The target was a helix-turn-helix protein from Eubacteriales.

Target sequence: MENKFASRLKILRMSHRMTQDQVANYLGASRQAIANYEHGKRECGIDSLIMLSDLFGVTVDYLVGHSDEKN

Starting antibody Fv, each chain numbered sequentially: VH: QVQLQQSGPRLVRPSQTLSLTCAISGDSITERNIFWSWIRQSPSRGLEWLGRTRYTRRWRNDYAVSVKSRITVNPDTSRNQFTLQLNSVTPEDTALYYCARGHVLNSAFDIWGQGTLVTVSS VL: QSALTQPASVSGSPGQSITISCTGTSSDVGNLNLVSWYQQHPDKAPKVLLYEVSKRPSGVSSRFSGSKSGNTASLTISGLQAEDQADYHCSSRAGYRRLVFGGGTKLTVL

In silico complex, binder last:
Amino acid sequence: MENKFASRLKILRMSHRMTQDQVANYLGASRQAIANYEHGKRECGIDSLIMLSDLFGVTVDYLVGHSDEKN
Amino acid sequence: QVQLQQSGPRLVRPSQTLSLTCAISGDSITERNIFWSWIRQSPSRGLEWLGRTRYTRRWRNDYAVSVKSRITVNPDTSRNQFTLQLNSVTPEDTALYYCARGHVLNSAFDIWGQGTLVTVSS
Amino acid sequence: QSALTQPASVSGSPGQSITISCTGTSSDVGNLNLVSWYQQHPDKAPKVLLYEVSKRPSGVSSRFSGSKSGNTASLTISGLQAEDQADYHCSSRAGYRRLVFGGGTKLTVL
């Protein structure tokens, strides 16, 4: 199964013109944690998924690849 | 030039509901990554964040623990404004109330309303 | 009690530098770089001076600088001027749904 979370996180971050540091500060994580998420080396917890859904205005289903519909 | 204009009564009786309005000009209440907050200031407690509303795909509200059981922040998109309702007030709710605009990434309040001094007394 | 501790007052003479501290816990201050500073003149709303510890909005003098070490953030005002006499407040995003303020510091310029 393709890791759509990694690719979708990176695309959403870049399209919103946000740095990895900004997203890290928002989540309460390190910049390296964001880099690891975007390279598919780690996955974030449920609280972080909810926060990212809120930040980017997309569903959790879209973020984790359960749906291709952002809304 | 975003501006926040406050309105509402300045005297409220104990046990009643304090209700204030913050009208937004120069920005939309649905602006992405913006939260709209209420903050109060008193000599005994200084500045105190009360709560906020924020639009994503739906309205999301967050409230300070100290007032969570009594507070509601209501957005009104048609009037481009948001209100504070604080129920069951006591004299300890006497304060200078501000509305403020903040950004979700840095949580800094860059635009403030003019302030409304609300006195709670019989 | 305020979640963040600031000195109640500080003073300085024109031309000097002064520093105002803002101390909390690791969860309130130390772990994130989301401290902001506000200047408030009498009968005025607060005005943001710094955000994200040390970033200045457009229009804020470079005499205002910020730093953080461990659980303490600091605001430094260099080249102190009479109009710097005001109250100064720190704030932090202490959690996703938590914003906290310090108790405020009255700066007197002598």
């Amino acid at each position: 199964m393709e890791n759509k979370f990694a690719s979708r996180l990176k695309i959403l971050r870049m399209s919103h013109r946000m740095t990895q540091d900004q997203v890290a500060n928002y989540l309460g994580a390190s910049r390296q944690a964001i880099a690891n998420y975007e390279h598919g080396k780690r996955e974030c917890g449920i609280d972080s998924l909810i926060m990212l859904s809120d930040l980017f205005g997309v569903t959790v289903d879209y973020l984790v690849g359960h749906s291709d519909e952002k809304n | 030039q975003v501006q926040l204009q406050q309105s509402g009564p300045r005297l409220v009786r104990p046990s009643q509901t304090l209700s204030l309005t913050c009208a937004i000009s120069g920005d939309s209440i649905t602006e992405r990554n913006i939260f709209w907050s209420w903050i109060r200031q008193s000599p005994s407690r200084g500045l105190e964040w009360l709560g906020r509303t924020r639009y994503t795909r739906r309205w999301r509200n967050d409230y300070a623990v100290s007032v969570k059981s009594r507070i509601t922040v209501n957005p009104d998109t048609s009037r481009n404004q948001f209100t504070l309702q604080l129920n069951s007030v006591t004299p300890e709710d006497t304060a200078l109330y501000y509305c403020a605009r903040g950004h979700v990434l840095n949580s800094a309040f860059d635009i403030w309303g003019q302030g409304t001094l609300v006195t709670v007394s019989s | 009690q305020s979640a963040l501790t600031q000195p109640a007052s500080v003073s300085g003479s024109p031309g000097q530098s002064i520093t105002i501290s803002c101390t909390g816990t690791s969860s309130d201050v130390g772990n994130l770089n989301l401290v902001s500073w506000y200047q408030q003149h009498p009968d005025k709303a607060p005005k943001v001076l710094l955000y994200e510890v040390s970033k200045r909005p457009s229009g804020v003098s470079s005499r205002f600088s910020g730093s953080k070490s461990g659980n303490t953030a600091s605001l430094t005002i260099s080249g102190l001027q009479a109009e710097d006499q005001a109250d100064y407040h720190c704030s932090s995003r202490a959690g996703y749904r938590r914003l906290v303020f310090g108790g405020g510091t009255k700066l007197t310029v002598l």

Binding was never measured; all structures and outcomes here were computed predictions.

Step 1 was heavy-chain R32D, in CDR-H1, where the arginine had rested against target His16. Predicted affinity was flagged as sharply up, and the variant became the parent sequence. Asp32 only grazed target Ser15 and His16, but the pose shifted: heavy-chain Asn33 gained hydrogen bonds to target His16, while light-chain bonds to target Tyr26 were lost. Replacing a positive charge near target Arg17 may have allowed a better overall fit.

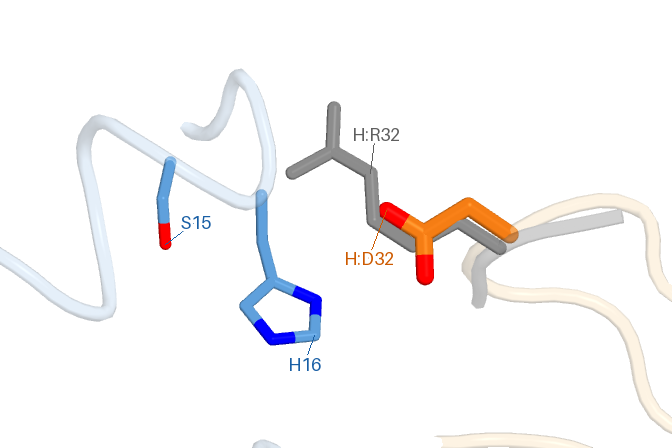
Heavy-chain R32D with the old binder laid onto the new pose, showing the old side chain in gray, the new in orange and target Ser15 and His16 in blue. The close-ups each come from a single predicted structure, whose polar contacts are dashed; the discussion ignores those that don't recur across predictions.

Step 2 was heavy-chain T56Y, in CDR-H2, where the threonine had brushed target His16, Phe56 and Gly57. What it produced was much weaker predicted binding, and it was dropped. Tyr56 hydrogen-bonded to target His16 and lay against Leu55, Phe56 and Gly57, but heavy-chain Asn33 lost its bonds to that histidine. The ring apparently made its contacts at the expense of better ones.

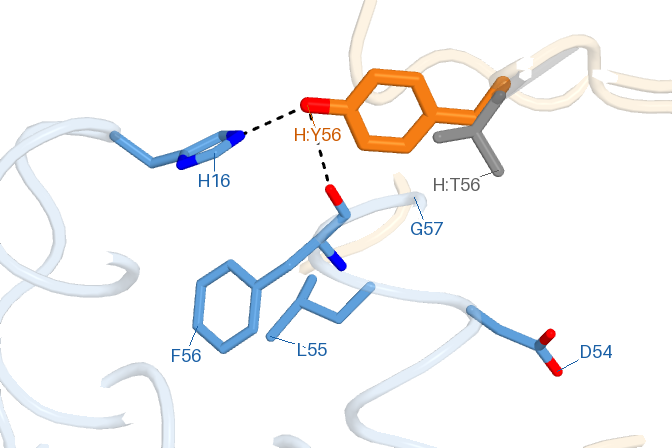
Heavy-chain T56Y near target His16, Leu55, Phe56 and Gly57, with the old binder laid onto the new pose.

Step 3, light-chain Y96I in CDR-L3, replaced a tyrosine that had hydrogen-bonded to target Asp47 and covered Ile50 and Met51. The edit was predicted to impair binding and was not kept. Of those partners, Ile96 retained just Met51. Shorter and lacking a hydroxyl, it probably could not span the polar and nonpolar parts of this helix.

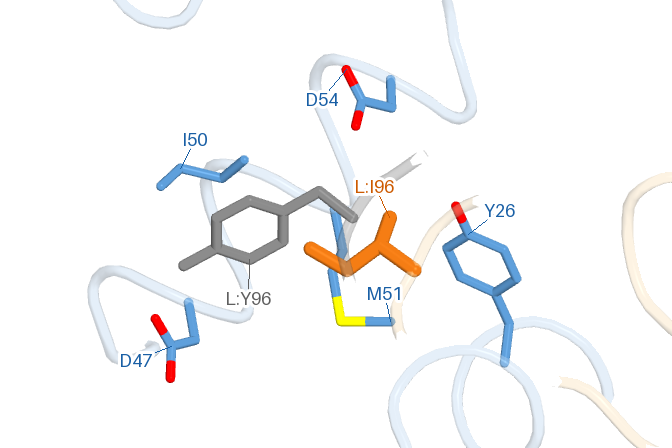
Light-chain Y96I with target Asp47, Ile50 and Met51.

Step 4 combined heavy-chain R58N + light-chain Y96W. Arg58, in CDR-H2, had scarcely reached target Asn71, while Tyr96 had held target Asp47, Ile50 and Met51. With both edits in the binder, affinity was expected to fall, so the parent sequence stood. Asn58 stayed marginal; Trp96 packed against target Ile50, Met51 and Asp54 without bonding to Asp47. That missing bond may have mattered, although neither edit was tested alone.

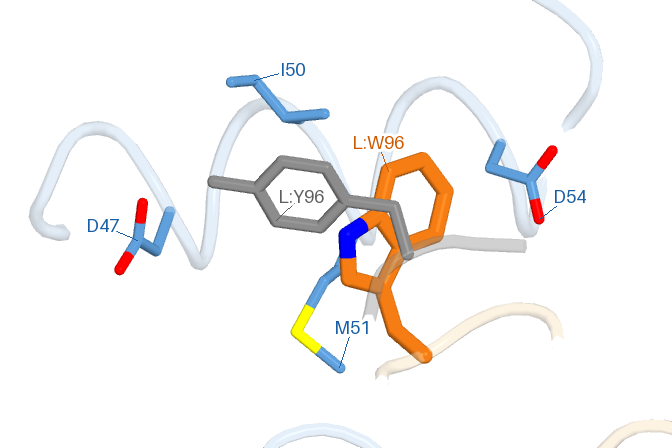
Light-chain Y96W with target Asp47, Ile50, Met51 and Asp54.

Step 5, heavy-chain R58H, changed the same arginine at the fringe of target Asn71. The predicted affinity flag was down, and Arg58 stayed. His58 packed against target Asn71 and hydrogen-bonded to it, while heavy-chain Arg57 came close to target Lys70. Repulsion between those positive charges may have outweighed the new bond.

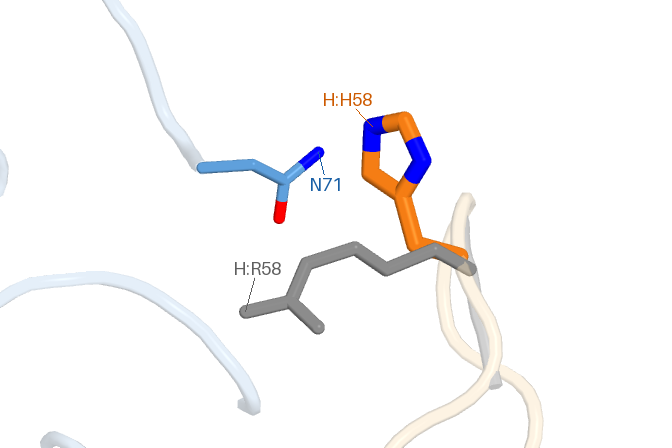
Heavy-chain R58H beside target Asn71.

Step 6 was heavy-chain V104T, in CDR-H3, where the valine had sat against target Leu55. The edit produced weaker modelled binding and was set aside. Thr104 merely skimmed target Met18, Tyr26 and Leu55, and heavy-chain Arg54 lost its bond to the target Leu55 backbone. Threonine is close to valine in size, so a hydroxyl on a nonpolar patch was the likely cost.

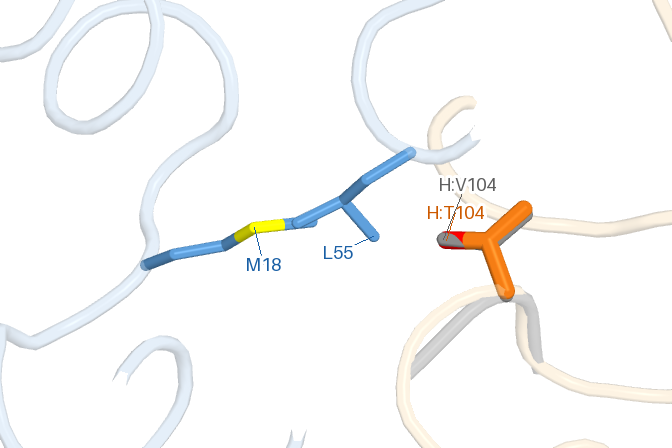
Heavy-chain V104T with target Met18 and Leu55.

Step 7, light-chain G30R in CDR-L1, replaced a glycine that had made no consistent target contact. It was predicted to improve binding and joined the parent sequence. Arg30 formed a salt bridge with target Asp47. Reaching that carboxylate seemed worth more than the contacts given up, between light-chain Leu32 and target Met51 and between light-chain Arg93 and target Asp54.

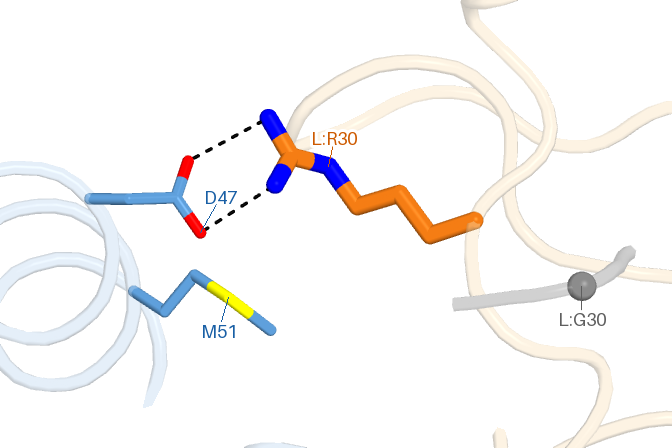
Light-chain G30R near target Asp47 and Met51, with the old binder laid onto the new pose.

Step 8 paired heavy-chain R54E + light-chain Y96A. Arg54, in CDR-H2, had hydrogen-bonded to the backbone of target Asp54 and Leu55, and Tyr96 had engaged target Asp47, Ile50 and Met51. For a binder carrying both, predicted affinity fell steeply, and neither was kept. Glu54 found no stable partner, and Ala96 only brushed target Tyr26. Glutamate cannot donate arginine's hydrogen bonds, nor alanine supply a ring's surface; either loss could have dominated.

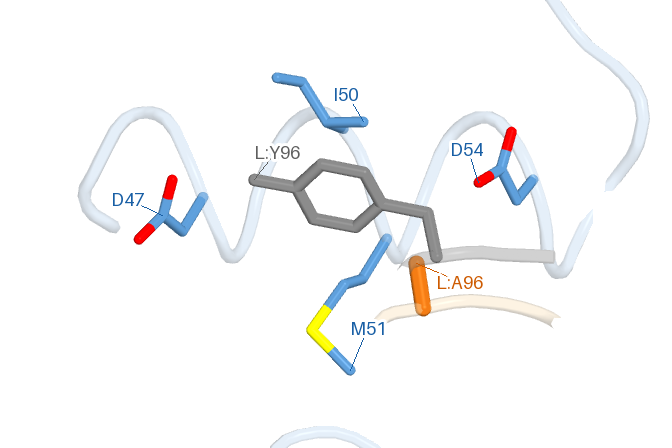
Light-chain Y96A with target Asp47, Ile50, Met51 and Asp54.

Step 9 was heavy-chain L105F, in CDR-H3, where the leucine had nestled among target Met18, Gln22 and Leu55. Predicted affinity was flagged as far down, and Leu105 stayed. Phe105 touched the same residues, but the pose moved, and heavy-chain Asn33 and Arg57 lost hydrogen bonds to target His16 and Gly57, respectively. The site probably could not take a ring without displacing the neighboring loops.

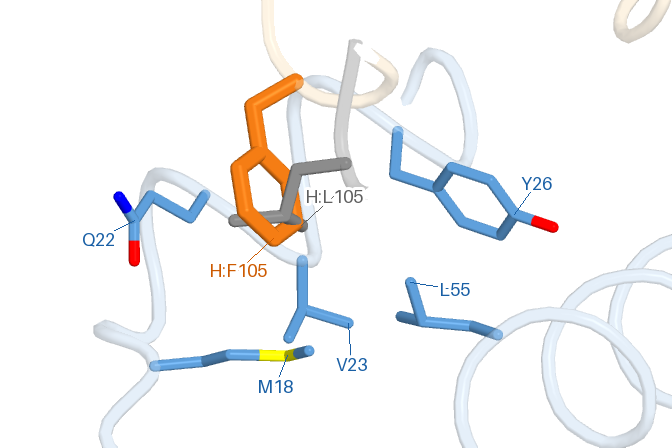
Heavy-chain L105F among target Met18, Gln22, Tyr26 and Leu55.

Step 10 combined heavy-chain D32W + light-chain E52Q. In the current parent sequence, Asp32 had formed a salt bridge with target Arg17, and Glu52, in CDR-L2, had hydrogen-bonded to target Asn25. What the pair produced was weaker predicted binding, and it was dropped. Trp32 leaned on target His16 and Phe56 without the salt bridge, Gln52 hardly reached target Asn25, and heavy-chain Asn33 lost its bonds to target His16. Polar losses on either chain could have been responsible.

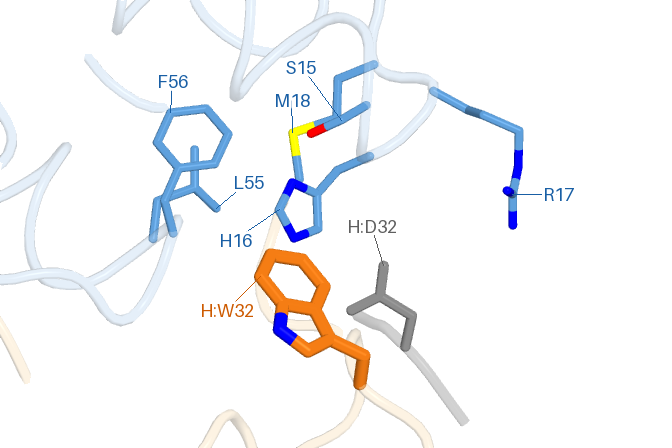
Heavy-chain D32W with target His16, Arg17 and Phe56.

Step 11 was heavy-chain R54Y + light-chain N31I. Arg54 had bonded to the target backbone at Asp54 and Leu55, whereas Asn31, in CDR-L1, had only skirted target Leu27 and Gly28. The pair was predicted to impair binding severely and was discarded. Tyr54 made no lasting contact, and Ile31 remained peripheral, near target Gly28. Losing the arginine's bonds seemed the likelier cause, though the edits were not separated.

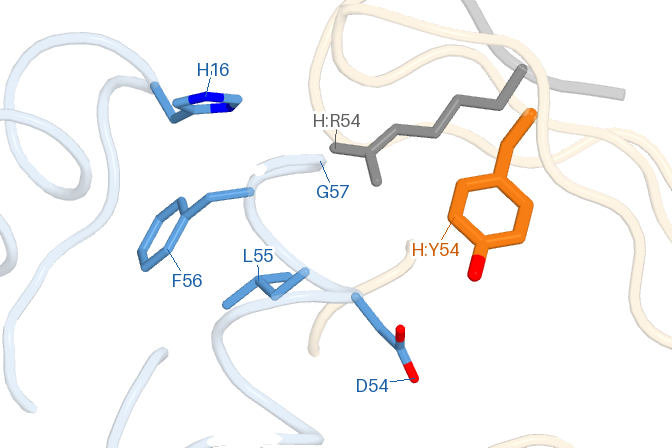
Heavy-chain R54Y with target His16, Asp54 and Leu55.

Step 12 joined heavy-chain L105K + light-chain Y96F. Leu105 had contacted target Met18, Gln22 and Leu55, and Tyr96 had bonded to target Asp47 while packing along its helix. With these edits, computed affinity fell a long way, leaving the parent sequence unchanged. Lys105 kept target Met18 and bonded to the His16 backbone, which heavy-chain Asn33 released. Phe96 preserved the packing but not the hydrogen bond. A charge in a largely nonpolar site and a missing hydroxyl may both have contributed.

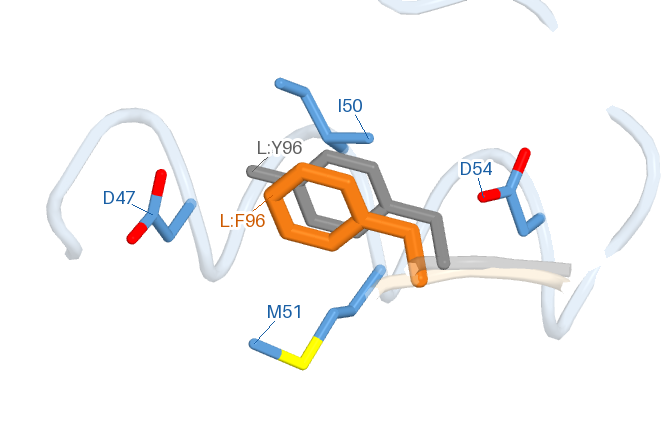
Light-chain Y96F with target Asp47, Ile50 and Met51.

Step 13 tested heavy-chain D32W alone, replacing the aspartate paired with target Arg17. The predicted affinity flag read down, and Asp32 was retained. Trp32 again lay against target His16 and Phe56, and again the salt bridge and heavy-chain Asn33's bonds to target His16 disappeared. The tryptophan was thus unfavorable even without light-chain E52Q, probably because its bulk disrupted this polar cluster.

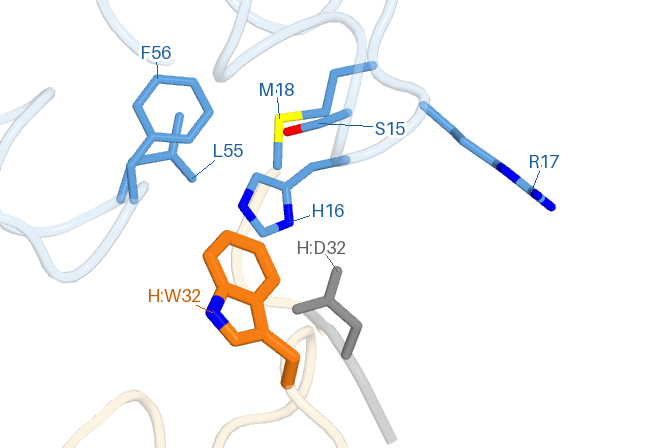
Heavy-chain D32W beside target Ser15, His16, Arg17 and Phe56.

Step 14, heavy-chain L105Q, replaced the leucine seated among target Met18, Gln22 and Leu55. It produced far weaker modelled binding and was not carried forward. Gln105 still met target Met18 and Gln22 but lost Leu55. Together with the phenylalanine and lysine variants, this suggested that the site needed both leucine's compact shape and its nonpolar character.

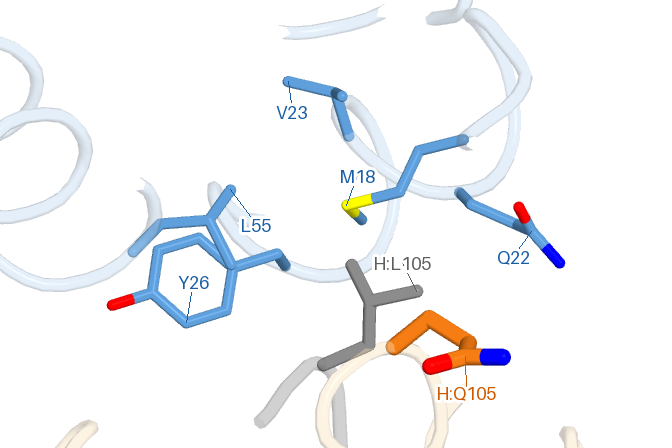
Heavy-chain L105Q among target Met18, Gln22 and Leu55.

Step 15 was heavy-chain N33H + light-chain R97S. Asn33, in CDR-H1, had bonded to the side chain and backbone of target His16, and Arg97, in CDR-L3, had formed a salt bridge with target Asp54. The pair was predicted to impair binding and was dropped. His33 preserved those bonds and added packing on target His16 and Met18, but Ser97 scarcely met target Asp54, and heavy-chain Arg54 lost its bond to target Leu55. The missing salt bridge was a plausible cause, without clearing the histidine.

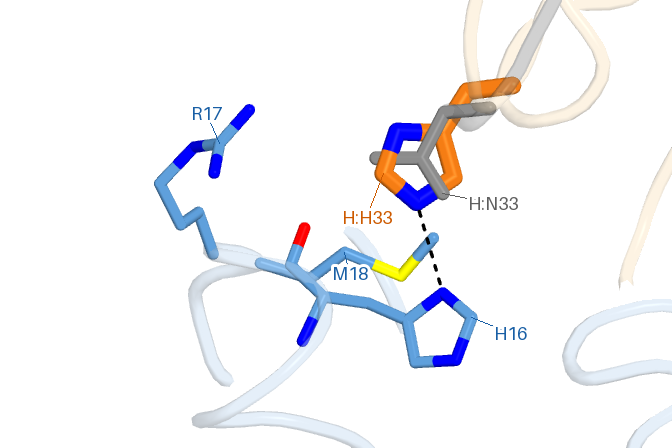
Heavy-chain N33H with target His16, Arg17 and Met18.

Step 16 combined heavy-chain R57D + S107F. Arg57, in CDR-H2, had bonded to the target Gly57 backbone and rested against Lys70; Ser107, in CDR-H3, had made no regular contact. With both edits, affinity was expected to rise, and they entered the parent sequence. Asp57 only brushed target Lys70 and Asn71, and Phe107 grazed target Tyr26, while heavy-chain Asp32 gained a hydrogen bond to target His16. Removing a positive charge beside target Lys70 may have helped, but such faint contacts neither explained the gain nor assigned it to one edit.

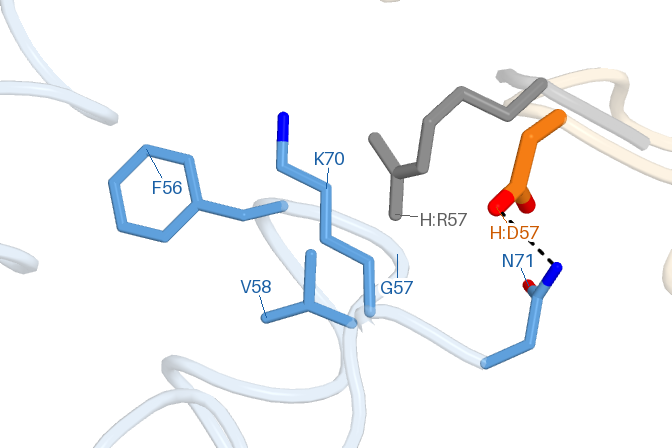
Heavy-chain R57D near target Gly57, Lys70 and Asn71.

The best design carried heavy-chain R32D + R57D + S107F and light-chain G30R. Its predicted binding was far better than that of the start, and its interface was modelled with confidence.

Final sequence: VH: QVQLQQSGPRLVRPSQTLSLTCAISGDSITEDNIFWSWIRQSPSRGLEWLGRTRYTDRWRNDYAVSVKSRITVNPDTSRNQFTLQLNSVTPEDTALYYCARGHVLNFAFDIWGQGTLVTVSS VL: QSALTQPASVSGSPGQSITISCTGTSSDVRNLNLVSWYQQHPDKAPKVLLYEVSKRPSGVSSRFSGSKSGNTASLTISGLQAEDQADYHCSSRAGYRRLVFGGGTKLTVL

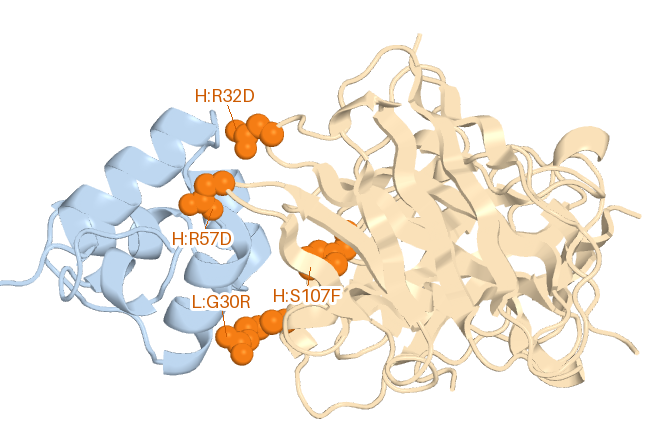
The whole final complex, with the target in pale blue, the binder in pale orange and side chains that differ from the start as orange spheres.

Against this target, the predictions favored a compact nonpolar center ringed by polar contacts. Heavy-chain Val104 and Leu105 supplied aliphatic side chains for the patch around target Met18 and Leu55. Light-chain Tyr96 offered both a ring for target Ile50 and Met51 and a hydroxyl for Asp47. The target's acidic helix was best matched by arginines: light-chain Arg30 at target Asp47 and, judging from paired edits, light-chain Arg97 at target Asp54 and heavy-chain Arg54 at the adjoining backbone. Near target His16 and Arg17, the preference was for small acidic or polar residues, heavy-chain Asp32 and Asn33.

The predictions argued against polarity at heavy-chain 104 or 105, large rings at heavy-chain 32, 56 or 105, and, more tentatively, positive charge near target Arg17 or Lys70. Extra local contacts were not favored when they cost the hydrogen bonds between heavy-chain Asn33 and target His16.